Side-chain edits in a minibinder against ADP-ribose pyrophosphatase

The target was an actinomycete ADP-ribose pyrophosphatase, possibly a single domain of it. All structures and binding outcomes described here were computed rather than measured.

Target sequence: MDGSDDRTYEVTDSERAYDGVVASVRMDTVVMPGGETATREVVEHMGGVGIVAVNAAGEVCLIRQYRHPMGERLWEVPAGLRDVAGEAPQETASRELEEEASLRAGRLDRLVTLATSPGFSTEVVHVFLATDLSDTPKQTREHEESEIEIDWVALSTAVERVLSGQIVNAIAVAGVLAASHRLGMS

Starting 70-residue binder: MRRRRLLSEEEFEAFYKWFFTKNYGDPSPEYYKRALRYIKRYYKERGGKVDVDEAIEAAIRYYRLVRRYF

A model of the two together, with the target as the first chain:
Amino acid sequence: MDGSDDRTYEVTDSERAYDGVVASVRMDTVVMPGGETATREVVEHMGGVGIVAVNAAGEVCLIRQYRHPMGERLWEVPAGLRDVAGEAPQETASRELEEEASLRAGRLDRLVTLATSPGFSTEVVHVFLATDLSDTPKQTREHEESEIEIDWVALSTAVERVLSGQIVNAIAVAGVLAASHRLGMS
Amino acid sequence: MRRRRLLSEEEFEAFYKWFFTKNYGDPSPEYYKRALRYIKRYYKERGGKVDVDEAIEAAIRYYRLVRRYF
């Protein structure tokens, strides 16, 4: 087999359409395979981690918080941004688990990597399985965080909630299903 | 009555990087670029009247804000 050519399409121009404090949008002029150009809108995102934390009883940590773009509260897994230079995704996951769920993991294993919306976003999320859990001191919460709800459910129950549409957050969907597969919940 | 020294915009930006690094580690370039936009808006909205206490508050507020988007 000839080596695959995974070349990136040529970008001949790139313009910032929006520069926010969280989200940024650029407009790329991209050379298509036939030689003509097309404009592509790209939402720039620094990416993140998600953590499926499973305790000794086989229960997964779910968190529920208000997500304004959806206009509702969603059941999710602990998650956070890759905001520290040189920090490996595993280190980010440990830090975010403590910040979001007040937990520390004795063991973190890679599960899956997600390109969450590759049609328009650069977002990549690394999902980990966290086990050998212990509690850490809780942190002060404000705004949406003041209403964060934590619930522990059997991993099999979480899978049922994913499959029935009660859990729709993509990181939680992928993470719960991957963890179920990894831990042999067949 | 004593007042804390006001920071210049450059001093505020340097303070933010120091504060983030002290508490979390060096910020990623992408995160820092966005943080700078927030800091510049905050500075402008305050008419340049930012002392250390306000700089601390702004840094904590931005860190918390960005986390809500994930």

The site on the target included a stretch from Asp19 to Ser24, a largely nonpolar patch around Ala79, Gly80, Leu81 and Ile171, the Asp83–Ala85 loop, and a helix bearing Glu96, Glu99 and Glu100. Edited positions always belong to the binder.

1. With phenylalanine in place of Tyr24 and tyrosine in place of Val66, predicted binding was reduced. Tyr24, in helix 1, had only grazed the target, while Val66, in helix 3, had rested on target Leu81. The mutant could not be placed reliably, so crowding by the new tyrosine remained conjecture. Neither edit was kept.

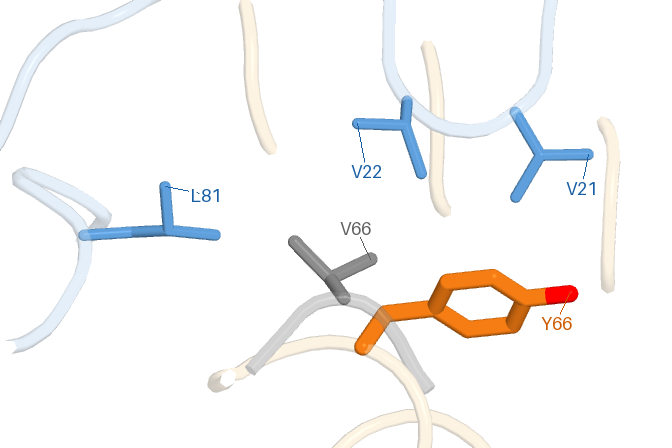
Tyrosine in place of Val66 near target Val21, Val22 and Leu81, with the old side chain gray, the new orange and target residues blue. Each close-up shows one of several predicted models, with close polar atoms joined by dashes; the text counts only contacts that most of the models share.

2. Aspartate in place of both Glu30 and Phe70 was predicted to be damaging and was discarded. Glu30, in helix 2, had touched target Met46, and the terminal Phe70 had occupied the nonpolar patch. No dependable complex emerged, but a carboxylate would plausibly be costly to bury there.

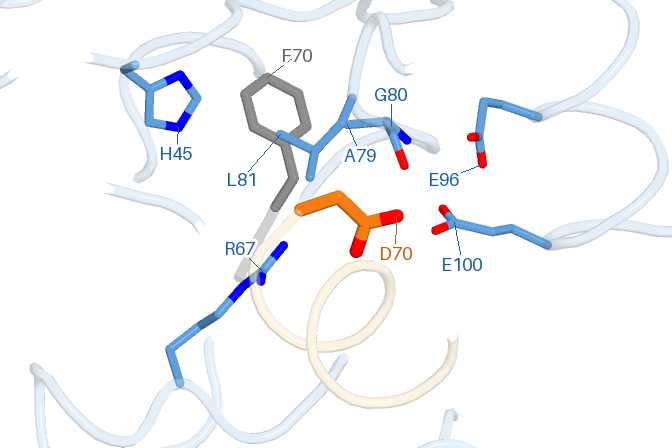
Aspartate in place of Phe70, with target His45, Ala79, Gly80 and Leu81.

3. Alanine in place of Arg37, with tryptophan in place of Arg68, made binding less likely, by the model, and both were dropped. The arginines had formed salt bridges with target Asp19 and Glu144, respectively. Neither replacement could do so, although the mutant's position was too uncertain to establish a cause.

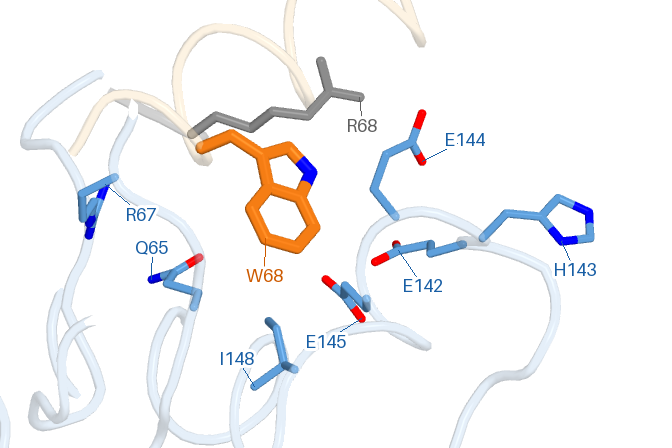
Tryptophan in place of Arg68, with target Gln65, Arg67 and Glu144.

4. Leucine in place of Tyr69 and tryptophan in place of Phe70 were predicted to be tolerated, without a gain. Leucine preserved the contact with target Val22. Tryptophan covered the same patch as phenylalanine and added hydrogen bonds to target His45 and Glu123, suggesting room for a larger ring. The starting design was retained.

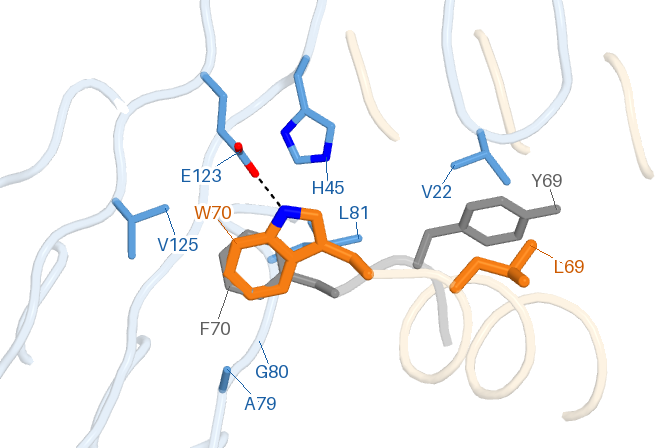
Tryptophan in place of Phe70 and leucine in place of Tyr69, with target Val22, His45, Leu81 and Glu123.

5. Predicted binding fell with lysine in place of Glu30 and proline in place of Phe70, and both were rejected. The model found no trustworthy arrangement. Proline may have been too short to fill the nonpolar patch, though the charge reversal beside target Met46 could also have contributed.

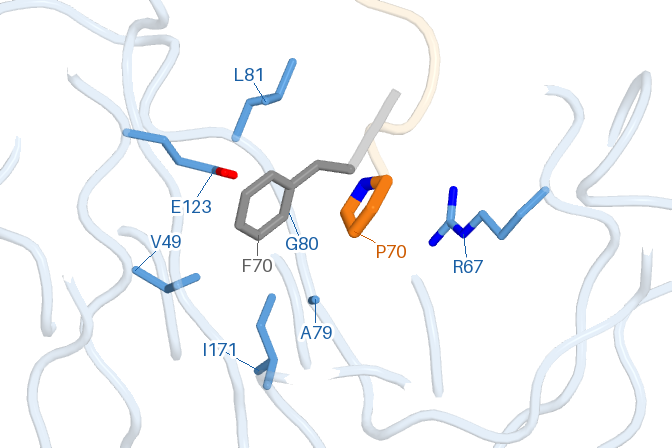
Proline in place of Phe70, with target Ala79, Gly80, Leu81 and Ile171.

6. Arginine in place of Lys33 and asparagine in place of Arg37 improved predicted binding, giving the best design so far. Like the lysine, Arg33 lay near the positive target Arg16, but it also formed salt bridges with target Asp19 and Glu44 and a hydrogen bond to Ser24. Asn37 gave up a salt bridge yet hydrogen-bonded to target Asp19 and the Gly20 backbone. Binder Arg34 gained contacts too, so the benefit may have come from a rearranged polar network.

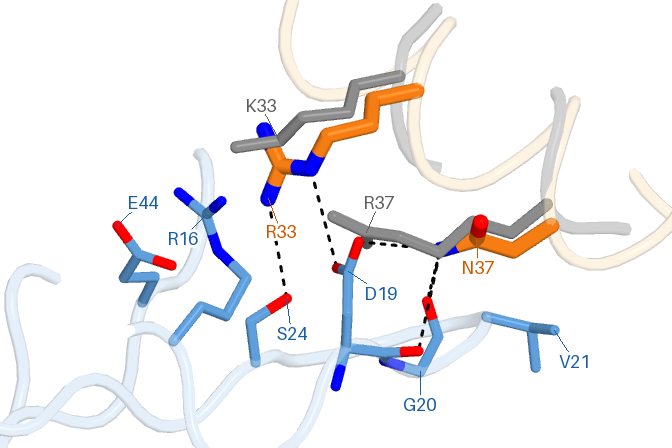
Asparagine in place of Arg37 and arginine in place of Lys33, with target Arg16, Asp19, Gly20 and Glu44.

7. Threonine in place of Tyr69 and isoleucine in place of Phe70 were predicted to be advantageous and were carried forward. Thr69 still touched target Val22 and gained a backbone hydrogen bond to His45. Ile70 lost target Gly47 and Val125 but held most of the patch, suggesting that a branched aliphatic group could serve as well as a ring.

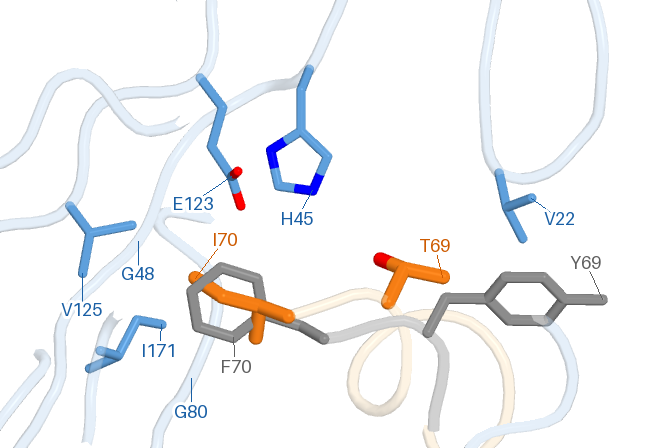
Isoleucine in place of Phe70 and threonine in place of Tyr69, with target Val22, His45, Gly80 and Ile171.

8. A mutant with tryptophan in place of Glu30 and histidine in place of Arg68 was less likely to bind, by the model, and was set aside. His68 preserved the hydrogen bonds to target Gln65 and Arg67. Trp30 spread from target Met46 onto Ala23, Glu44 and His45, while binder Arg34 exchanged its hydrogen bonds to target Ala23 and Ser24 for bonds to Asp19 and Gly20. The bulky ring may have disturbed its neighbor.

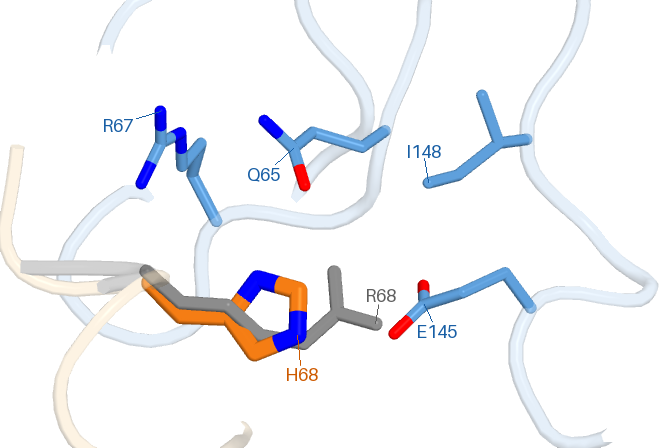
Histidine in place of Arg68, with target Gln65 and Arg67.

9. Methionine in place of Ser28 and asparagine in place of Arg68 lowered predicted binding, and neither was adopted. Met28, in a loop, kept the backbone hydrogen bond to target Asp83 and reached Val84 and Ala85. Asn68 touched target Glu144 but lacked the hydrogen bond to Gln65. These exchanges offered no clear explanation.

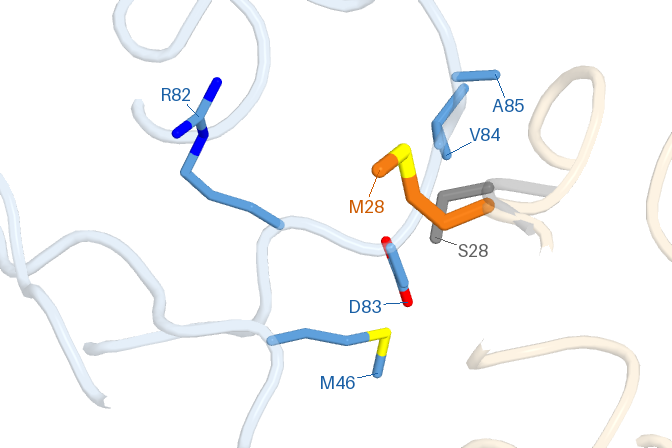
Methionine in place of Ser28, with target Asp83, Val84 and Ala85.

10. Arginine in place of Tyr63 and glutamine in place of Arg68 made binding more likely, by the model, and both entered the best design so far. Tyr63 had hydrogen-bonded to target Arg95 and Glu99. Arg63 instead formed salt bridges with target Asp83, Glu96 and Glu99, which probably outweighed repulsion from Arg95. Gln68 kept only the backbone hydrogen bond to target Arg67.

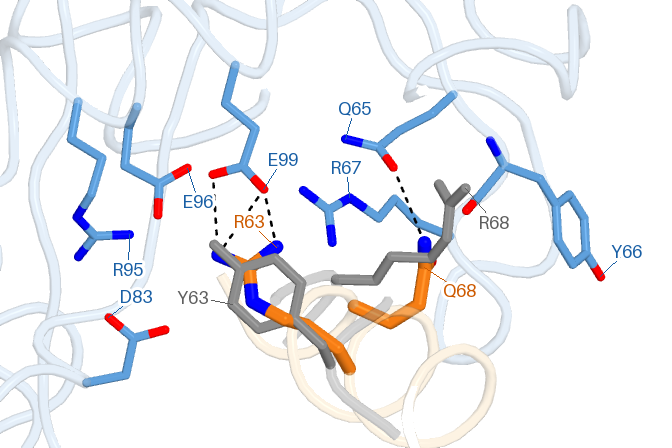
Arginine in place of Tyr63 and glutamine in place of Arg68, with target Gln65, Asp83, Arg95, Glu96 and Glu99.

11. With arginine in place of Tyr24 and serine in place of Gly25, predicted binding dropped sharply, and the pair was discarded. Both original residues had only brushed the target. Arg24 made no lasting contact, and Ser25 still skimmed target Val84. However, binder Phe20 lost target Asp83 and Val84, and binder Arg63 lost its bridge to Asp83. The original pair may have shaped the end of helix 1 for these contacts.

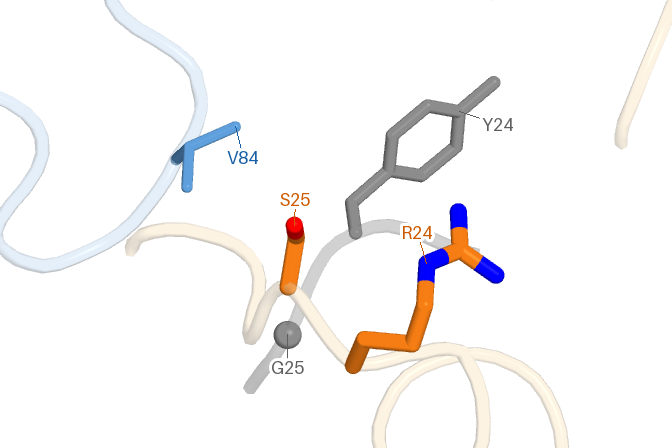
Arginine in place of Tyr24 and serine in place of Gly25 near target Val84, with the old binder superimposed on the new pose.

12. Lysine in place of Arg33, a reversion, and phenylalanine in place of Thr69 raised predicted binding and were retained. Lys33 maintained the salt bridge to target Asp19. Phe69 lost threonine's side-chain hydrogen bond to target His45 but kept the backbone one, and lay against Val22, Ala23 and His45. This broader packing may have helped, although aromaticity alone seemed insufficient, since the original tyrosine had reached only Val22.

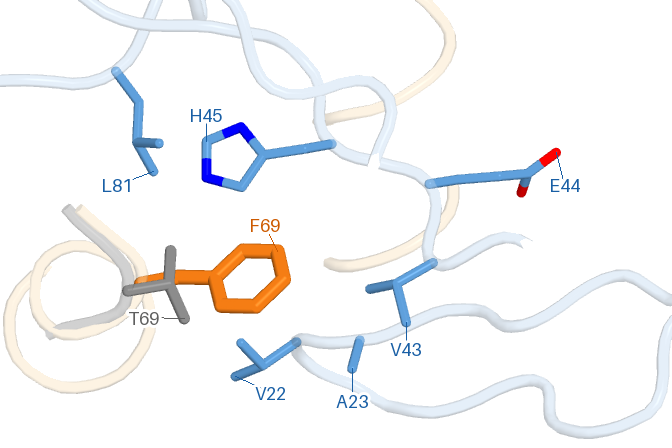
Phenylalanine in place of Thr69, with target Val22, Ala23 and His45.

13. Alanine in place of Leu65 and valine in place of Arg67 were predicted to be damaging and were not kept. Alanine no longer reached target Val22. Valine, only grazing target Leu81, forfeited the salt bridges to Glu96, Glu99 and Glu100. Either the lost packing or the lost charge pairing could have been responsible.

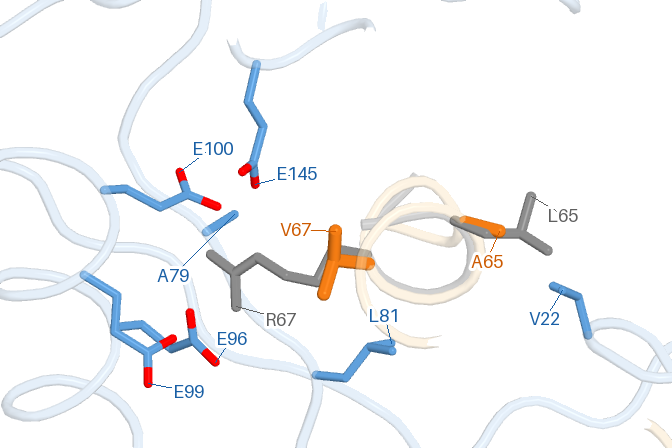
Valine in place of Arg67 and alanine in place of Leu65, with target Val22, Glu96, Glu99 and Glu100.

14. Lysine in place of both Asn37 and Arg67 left predicted binding essentially unchanged, so the best design so far stood. Lys67 bridged the same target glutamates, suggesting that positive charge mattered more than its form. Lys37 traded hydrogen bonds for a salt bridge to target Asp19, which binder Lys33 lost in turn.

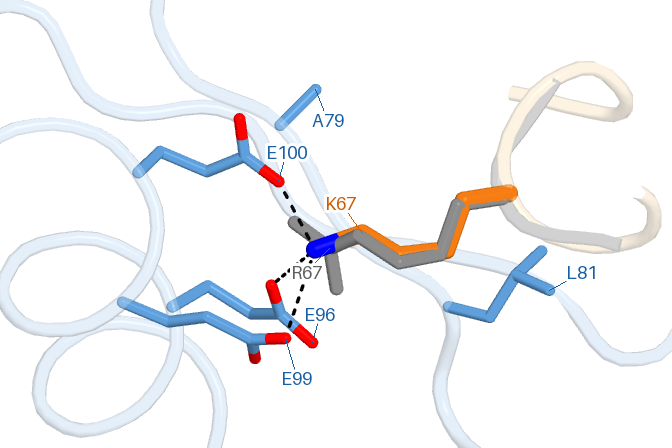
Lysine in place of Arg67, with target Glu96, Glu99 and Glu100.

15. Arginine in place of Phe19 and methionine in place of Val66 were predicted to be advantageous and were adopted. Position 19, in helix 1, made no persistent contact before or after. Met66 kept target Leu81 and also reached Val22, while binder Phe69 gained Leu81. A long, flexible nonpolar chain probably suited this space, though it was never tested alone.

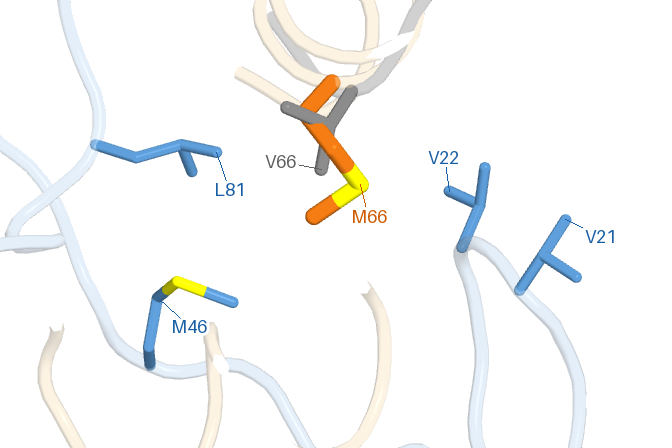
Methionine in place of Val66, with target Val22 and Leu81.

16. Serine in place of Tyr24 and valine in place of Leu65 reduced predicted binding and were rejected. Ser24, like tyrosine, remained peripheral. Val65 scarcely reached target Val22, and binder Phe69 lost target Leu81. As with alanine, shortening position 65 may have loosened the packing.

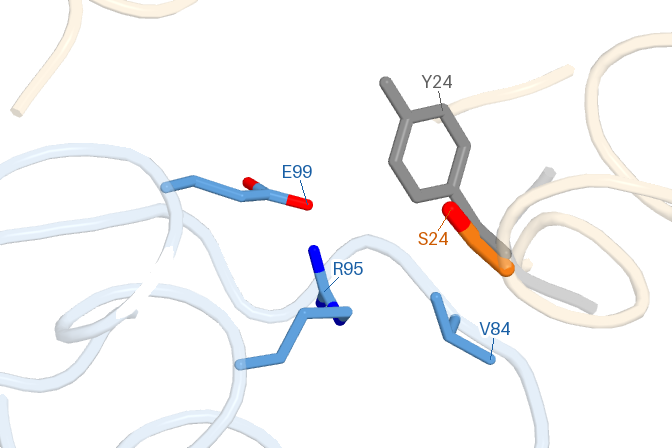
Serine in place of Tyr24, with target Val84, Arg95 and Glu99.

Mutant 15 was the best overall, with a confidently modelled interface and far better predicted binding than the starting design. It carried Arg19, Asn37, Arg63, Met66, Gln68, Phe69 and Ile70.

Final sequence: MRRRRLLSEEEFEAFYKWRFTKNYGDPSPEYYKRALNYIKRYYKERGGKVDVDEAIEAAIRYRRLMRQFI

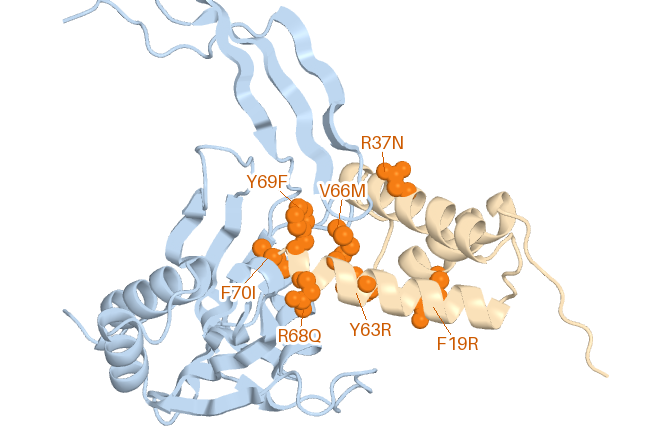
The final complex, with the target pale blue, the binder pale orange and side chains that differ from the start as orange spheres.

Because edits came in pairs, preferences at single positions remained inferences. The predictions favored a nonpolar end to the binder: Leu65, Met66 and Phe69 around target Val22 and Leu81, and a sizeable hydrophobic residue at position 70 against target Ala79, Gly80, Leu81 and Ile171. They also favored positive side chains at binder positions 63 and 67, facing the target glutamates, and hydrogen-bond donors at 33, 34 and 37 near target Asp19 and Gly20. Binder Phe20 and the backbone of Asp26 and Ser28 held the target's Asp83–Ala85 loop. The predictions argued against aspartate or proline at 70, shorter residues at 65, valine at 67 and tyrosine at 66. Every mutant that replaced binder Glu30 or Tyr24 was also predicted to bind less well, even though Tyr24 hardly met the target.